Engineer: The target is a carrier domain-containing protein from a Verrucomicrobiota bacterium.

Target sequence: MELVVNAVADERGTQEIKGRIRQFVAQTLLFNEQDYPFENADSFLQKGVIDSLGVVELVTFVSQEFGVQVNPSEVTPENFDSVDQLAGYIHRKLAQERGGNCAGS

Starting minibinder: SRRRRRRFFRAVLRLVSTFYERVRRAGNPSSREKFRELMRPFFSFFRREKDRLADASPEAPERYLRRLRRLLSKLYAELVSQ

In silico complex, binder last:
């Protein structure tokens, strides 16, 4: 039952994750900007939103804000270089870690 | 230039190595592994941008190194105090 509800709610949950990422980046990394000024698909590195130091801050934010364990091998441009990619990564990690941790192996 | 790029890259490596040694001496095995885990994504992204960073302005490498030192100091304090 909960997994079926989560499947229907996945898009809503993903939009909330995107909102949190946009707010963190705008307010913390872009010097208190009111709104994130780029598109969700825009590259963080190409737009100058973050650099290699900002990615470490972003990994820390993801771990603390969402409670996911970020594997170093997963910190790649495919997962971390845009709001869309990062939100997708977080959503997948939440689904994986909830299932794995709850299974109690 | 190539010389500026090399100096910048070496300075970054030296600074990270200095803080790794501090973590190794003051921390436990878990602290060392956590430091390494964070440095992997750092270098993955740094590798892509290092030449641009070195060439952005005459002051950019020095500003970057100051920011890196602050980040590493924060990480050290968090890892050793835990």
């Amino acid at each position: 039952m909960e997994l079926v509800v989560n499947a229907v709610a996945d898009e809503r949950g993903t939009q909330e994750i995107k909102g949190r990422i946009r707010q963190f980046v705008a307010q913390t990394l872009l010097f208190n900007e009111q709104d994130y000024p780029f598109e969700n698909a825009d590259s963080f590195l190409q737009k100058g939103v973050i650099d290699s130091l900002g990615v470490v801050e972003l990994v820390t934010f993801v771990s603390q804000e969402f409670g996911v364990q970020v594997n170093p091998s997963e910190v790649t441009p495919e997962n971390f270089d845009s709001v869309d990619q990062l939100a997708g990564y977080i959503h997948r990690k939440l689904a994986q870690e909830r299932g794995g941790n709850c299974a109690g192996s | 230039s190539r010389r500026r790029r090399r100096r910048f890259f070496r300075a970054v490596l030296r600074l990270v190595s200095t803080f790794y040694e501090r973590v190794r001496r003051a921390g436990n095995p878990s602290s060392r592994e956590k430091f390494r885990e964070l440095m992997r994504p750092f270098f993955s992204f740094f590798r892509r941008e290092k030449d641009r960073l070195a060439d952005a302005s005459p002051e950019a490498p020095e500003r970057y190194l100051r920011r890196l030192r602050r980040l590493l100091s924060k990480l050290y304090a968090e890892l050793v105090s835990q």

Analyst: The structures and binding effects here are model predictions, so experiments might show something different.

Engineer: What does L to M at position 68, in the binder's third helix, do?

Analyst: It is predicted to be beneficial, and M68 enters the parent sequence. Both side chains rest against the target's L53. Flexible methionine may fit that leucine more comfortably, though the contacts show no difference.

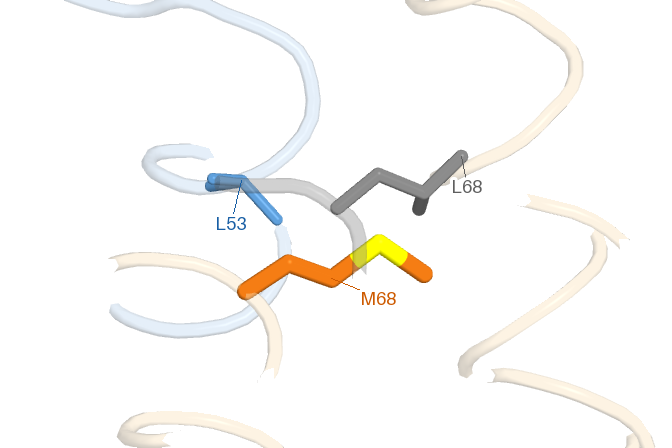
L to M at position 68 beside target L53, with the old side chain gray, the new one orange and target residues blue. The close-ups each come from a single predicted structure, whose polar contacts are dashed; the text goes by what most predictions agree on, which may be fewer bonds.

Engineer: And Y to F at position 64, on the same helix?

Analyst: The prediction is neutral, so the parent keeps Y64. Removing the hydroxyl costs a hydrogen bond to target S52, while the ring still lies against target L53. That bond seems to contribute little.

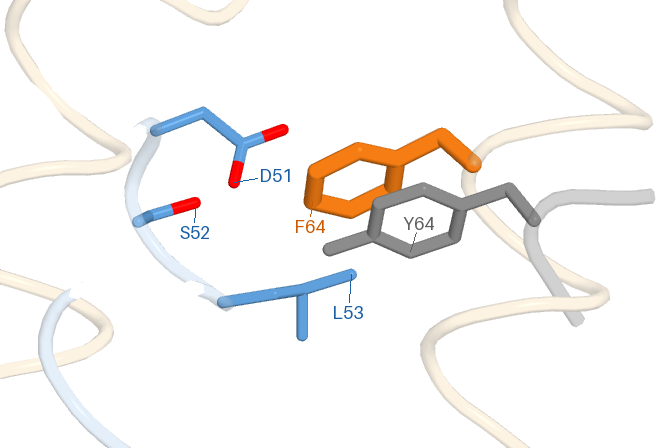
Y to F at position 64, with target D51, S52 and L53.

Engineer: What about P to I at position 41 with F to W at position 45, both in the second helix?

Analyst: Predicted binding is much stronger, and both mutations carry forward. The proline touched target V75, whereas isoleucine also reaches V59 and P72 and generally suits a helix better. Tryptophan keeps phenylalanine's contacts with target L45, I50, S52 and V55 and extends to V75, T76, P77 and F80, hydrogen bonding to the V75 backbone. Fuller coverage of this largely nonpolar surface probably helps, but the credit cannot be divided between the mutations.

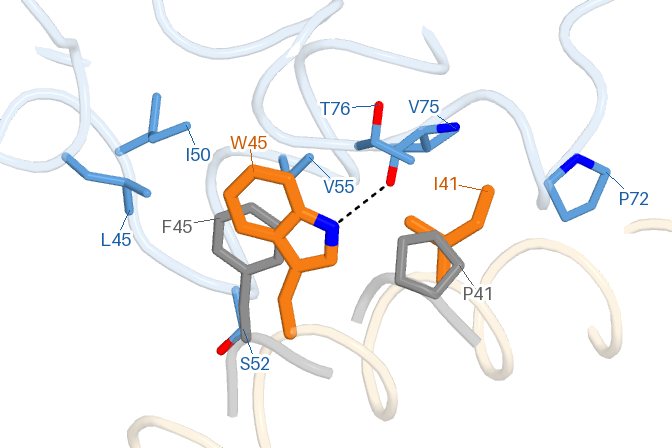
P to I at position 41 and F to W at position 45, with target L45, I50, S52, V55, P72, V75 and T76.

Engineer: Suppose we then change I to Y at position 41.

Analyst: That is predicted to be strongly deleterious, so I41 stays. Tyrosine keeps isoleucine's partners and adds target V70, including a hydrogen bond to its backbone. However, the binder's W45 loses target T76 and P77, suggesting that the bulky ring disturbs the neighboring fit.

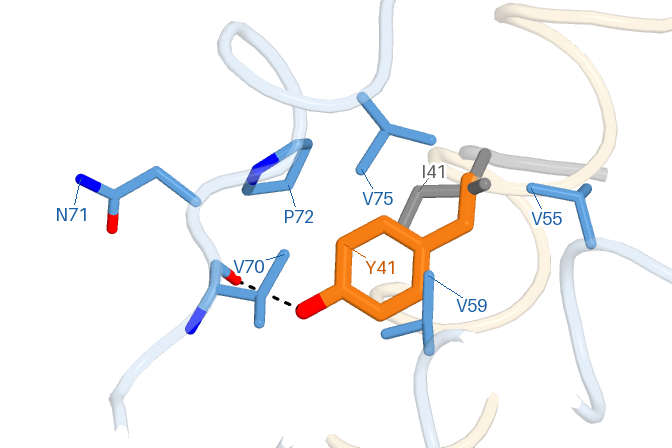
I to Y at position 41, with target V59, V70, P72 and V75.

Engineer: How does Y to F at position 64 fare in the current parent?

Analyst: It is again predicted to be neutral and is not adopted. The ring stays on target L53 without the hydrogen bond to S52, and the binder's E49 packs less against that serine. The hydroxyl still looks dispensable.

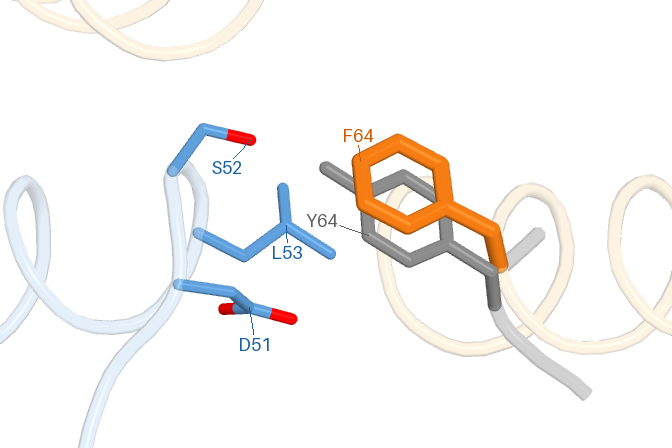
Y to F at position 64, near target D51, S52 and L53.

Engineer: Take E to A at position 49, Y to F at 64, R to I at 67 and L to R at 71 together.

Analyst: This variant has much weaker predicted binding, and the parent stands. Alanine cannot make glutamate's hydrogen bonds to target S52, and I67 gives up arginine's salt bridge to target D51. R71 forms that bridge instead, but loses leucine's contacts with target V56 and E57. The binder shifts, F64 moves from target L53 to D51 and S52, and the binder's W45 loses its backbone hydrogen bond. No single mutation can take the blame.

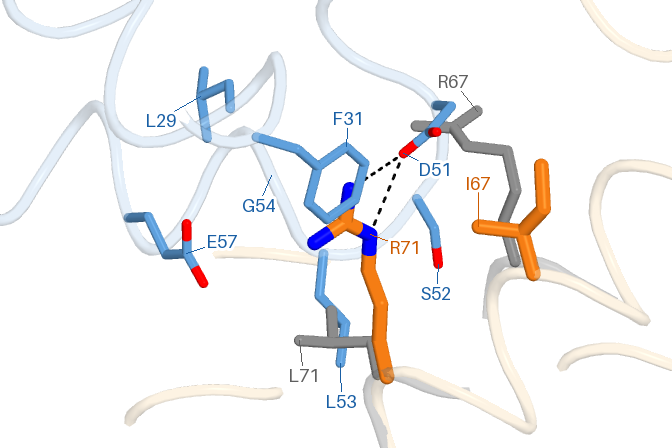
R to I at position 67 and L to R at position 71, with the old binder overlaid on the new pose near target D51, S52, L53 and E57.

Engineer: What happens with L to H at position 38, in the second helix?

Analyst: Predicted binding is weaker, so L38 remains. Histidine keeps leucine's contact with target V56 and adds a hydrogen bond to T60, while the binder's W45 loses its packing on target V75. A polar ring may suit this valine-rich surface less well than leucine.

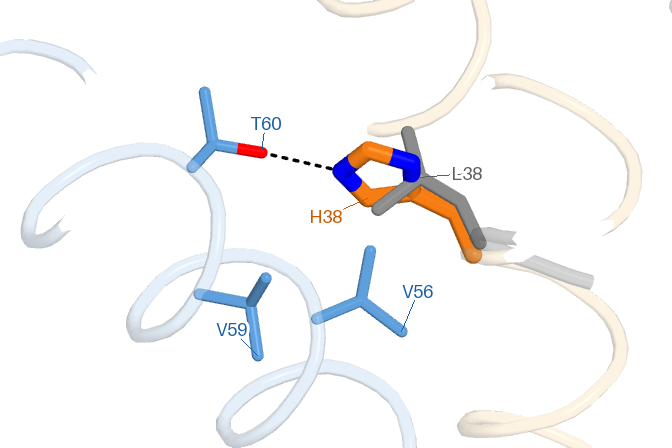
L to H at position 38, with target V56, V59 and T60.

Engineer: And E to L at position 49 by itself?

Analyst: The mutation is predicted to be deleterious and is dropped. Glutamate sits near the like charge of target D51, but hydrogen bonds to both the side chain and backbone of target S52. Leucine lies against target L45 and D51 and makes neither bond. Those bonds apparently outweigh any repulsion.

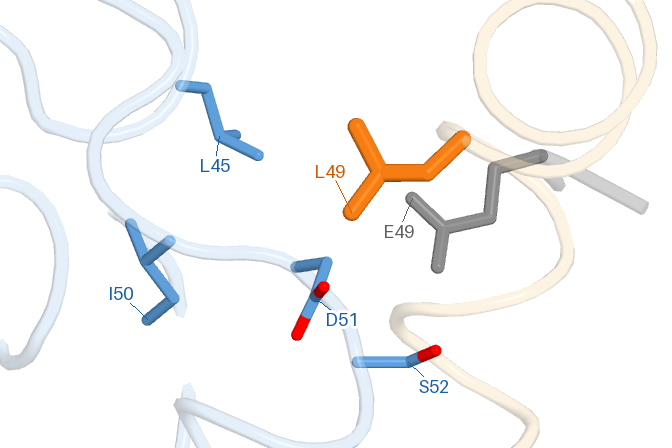
E to L at position 49, with target L45, I50, D51 and S52.

Engineer: Consider F to E at position 19, R to E at 40, Y to F at 64 and E to L at 78.

Analyst: Together they are predicted to be beneficial, and all join the parent sequence. Position 19, in the first helix, has no lasting target contact either way. E40 settles against target P72, which arginine only grazed, and F64 stays on target L53 without the bond to S52. In the third helix, L78 packs against target T60 and Q64, where glutamate hardly reached. The binder's L38 also gains target V59 and T60, and its L75 gains V56. Closer nonpolar packing along this target helix is a plausible cause, though no mutation is isolated.

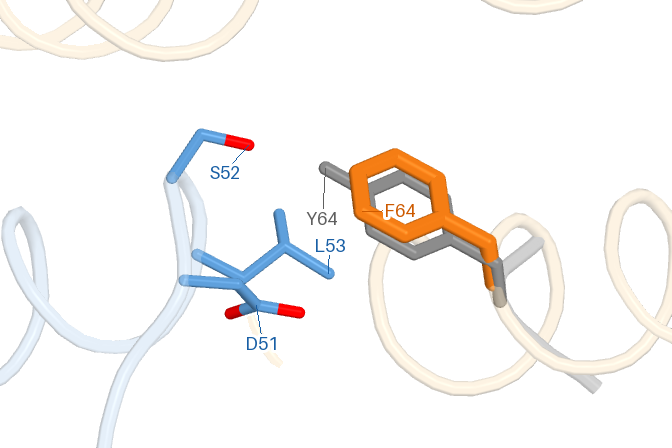
Y to F at position 64, shown with target D51, S52 and L53.

Engineer: What about E to S at position 37, in the second helix, with I to M at 41?

Analyst: Predicted binding is far weaker, and neither is kept. Serine nearly loses glutamate's contact with target P72. Methionine retains isoleucine's partners and adds target V70, but the binder's L38 and L78 both lose target T60. As with tyrosine, a longer side chain at 41 may unsettle the fit, although S37 could also be responsible.

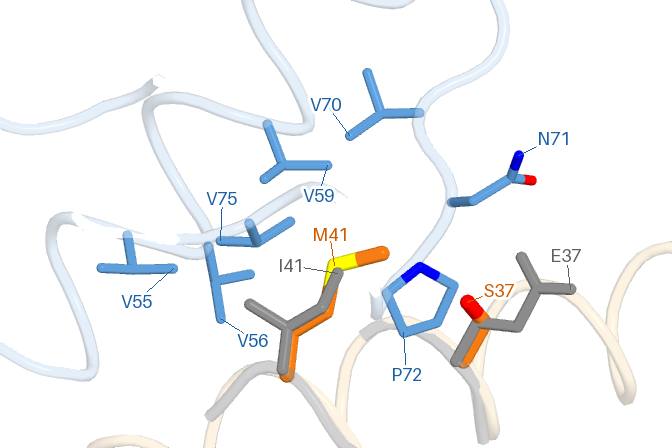
E to S at position 37 and I to M at position 41, with target V59, V70, P72 and V75.

Engineer: Does R to K at position 48, in the second helix, matter?

Analyst: It is predicted to be neutral, and R48 stays. Arginine only brushes target P77, and lysine keeps the charge without any consistent contact. The position appears peripheral.

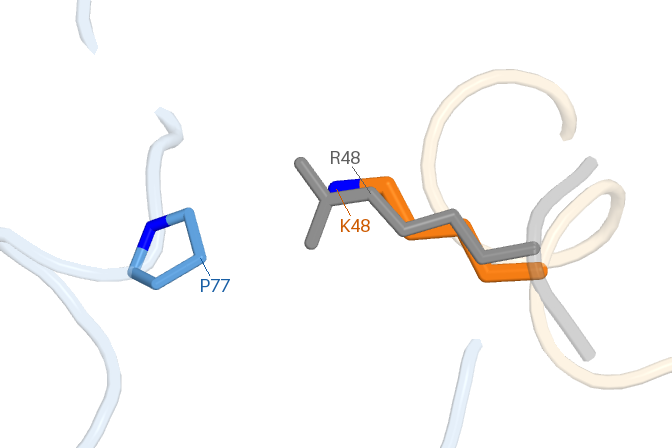
R to K at position 48, with target P77.

Engineer: How about I to Q at position 41?

Analyst: The predicted effect is strongly deleterious, so isoleucine is retained. Glutamine touches target P72 and V75 but loses V59, and the binder's L38, E40 and W45 lose target T60, P72 and I50, respectively. Taken with tyrosine and methionine, this suggests the site prefers a compact, branched, nonpolar side chain.

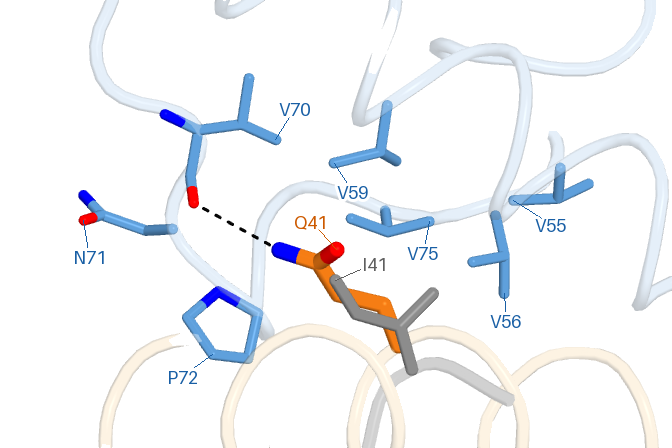
I to Q at position 41, with target V59, P72 and V75.

Engineer: And W to Y at position 45?

Analyst: Predicted binding is essentially unchanged, and the parent keeps W45. Tyrosine holds target L45, S52 and V55 but loses I50, V75, T76, P77, F80 and the backbone hydrogen bond. The binder's I41 gains target V55, yet the contacts do not really explain the tolerance. Tryptophan's extra reach may matter less than it appears to.

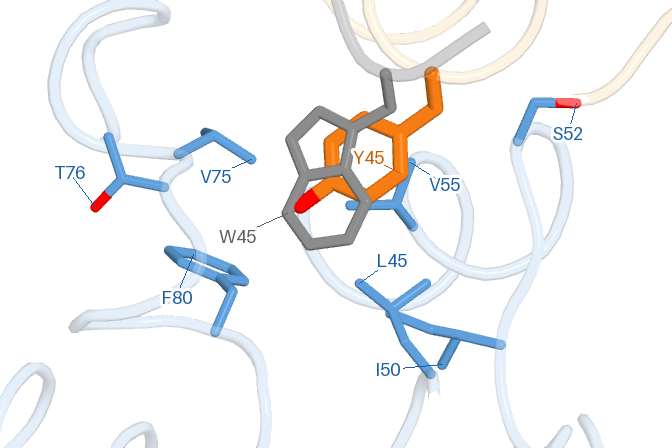
W to Y at position 45, with target L45, I50, S52, V55, V75, T76 and F80.

Engineer: What comes of L to I at position 38, E to A at 40, E to G at 49 and R to Y at 67?

Analyst: The set is predicted to be strongly deleterious and is discarded. The variant has no reliable modelled placement, so its contacts are unknown. It removes the side chains that bonded to target S52 and D51, and alters those on V56, V59, T60 and P72. Losing those polar anchors could contribute, as could a helix-weakening glycine.

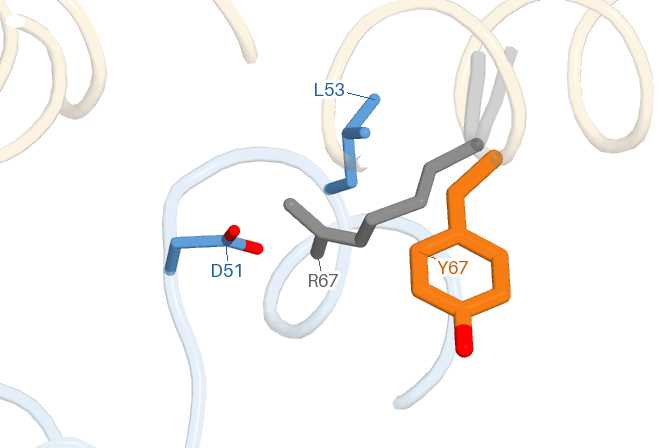
R to Y at position 67, with target D51 and L53.

Engineer: Suppose we combine E to R at position 40, W to F at 45, F to Y at 64 and M to L at 68.

Analyst: Predicted binding is weaker, so the parent is unchanged. These all restore starting residues. R40 only skims target P72, and F45 covers just S52, V55 and V75, without the backbone hydrogen bond. Y64 regains its bond to target S52, and L68 still meets L53. The earlier single mutations point to position 68 more than 64, but the shares here are unresolved.

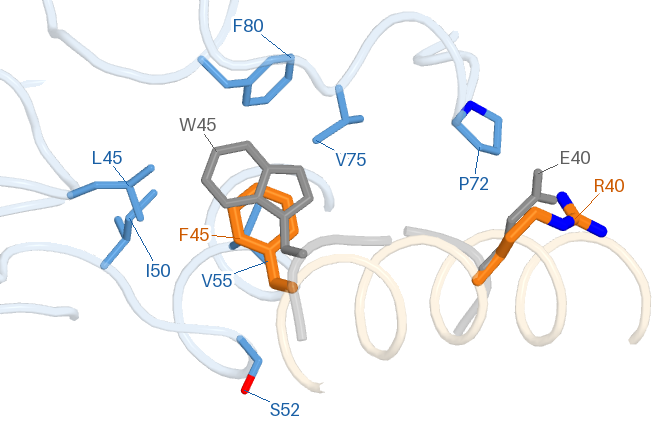
E to R at position 40 and W to F at position 45, with target L45, S52, V55, P72 and V75.

Engineer: What does L to M at position 78 do?

Analyst: It comes out neutral in the predictions, and L78 stays. Methionine keeps target T60 but lets go of target Q64, so that contact seems optional.

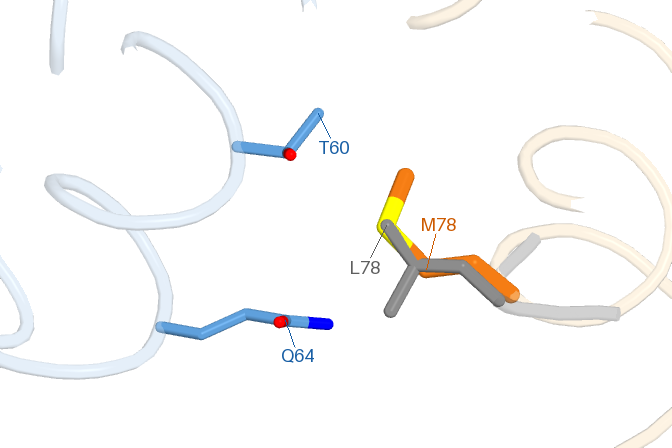
L to M at position 78, with target T60 and Q64.

Engineer: And E to K at position 37, E to R at 49, L to G at 75 and L to H at 78?

Analyst: Predicted binding is much weaker, and none carries forward. K37 still touches target P72. R49 trades the hydrogen bonds to target S52 for one to the backbone of target L45. G75 leaves target V56, H78 keeps target Q64 but loses T60, and the binder's K74 loses its salt bridge to target E57. Both the lost S52 bonds and a looser third helix could contribute.

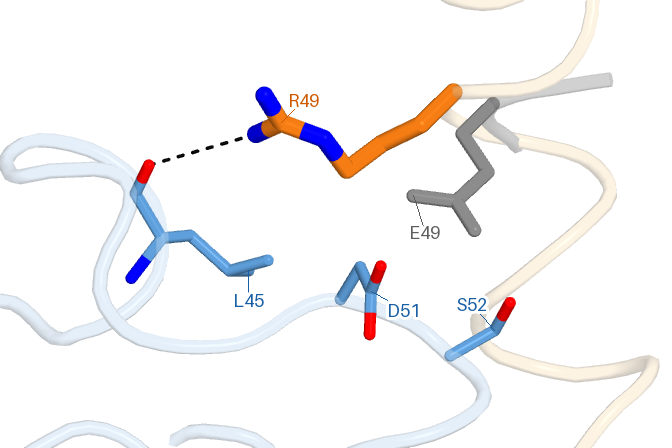
E to R at position 49, with target L45, D51 and S52.

Engineer: What about L to D at position 38, F to G at 42, W to F at 45 and E to D at 49?

Analyst: This is predicted to be strongly deleterious, and the parent stands. No trustworthy binding arrangement emerges, so any explanation is tentative. Aspartate puts a charge where leucine met target V56 and V59, and glycine removes the ring that lay on target S52 and L53. F45 is smaller than tryptophan, and D49 may be too short to bond to target S52.

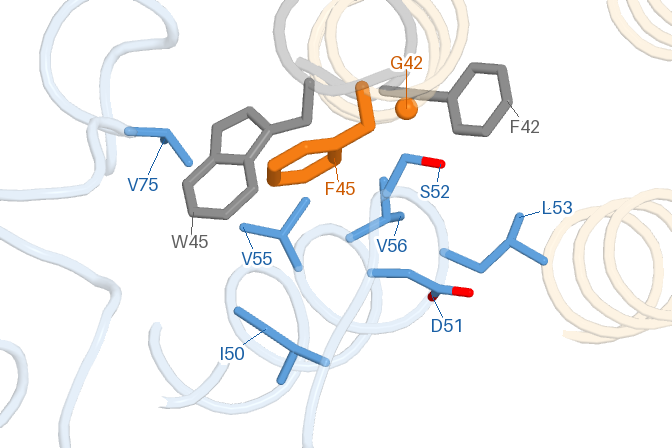
F to G at position 42 and W to F at position 45, overlaid on the earlier design's pose near target S52, L53, V55 and V75.

Engineer: Which design is best overall?

Analyst: The current parent, with E19, E40, I41, W45, F64, M68 and L78. Its predicted binding is much stronger than the starting design's, and its interface is modelled with confidence.

Its sequence is: SRRRRRRFFRAVLRLVSTEYERVRRAGNPSSREKFRELMEIFFSWFRREKDRLADASPEAPERFLRRMRRLLSKLYALLVSQ

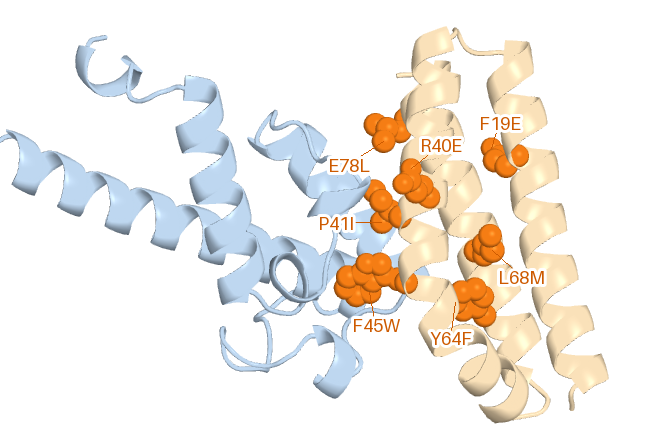
The final complex, with the target pale blue, the binder pale orange and side chains that differ from the start as orange spheres.

Engineer: What does this target want from a binder?

Analyst: The predictions favor broad nonpolar packing from the binder's second and third helices, with a few polar anchors. In the second helix, they favor isoleucine at 41 against target V59, P72 and V75, leucine at 38 on V56, V59 and T60, and tryptophan or tyrosine at 45 by target L45, S52 and V55. Glutamate at 49 is favored for bonding to target S52, despite nearby D51.

In the third helix, methionine at 68 and either phenylalanine or tyrosine at 64 suit target L53, while leucine or methionine at 78 covers T60. The binder's F42, L71 and L75 complete the packing, and its R67 and K74 pair with target D51 and E57, though none of these is tested alone.

The predictions argue against bulky or polar replacements at 41, histidine at 38, and giving up the hydrogen bonds at 49. A new hydrogen bond is no assurance of stronger predicted binding, especially when neighboring packing is lost.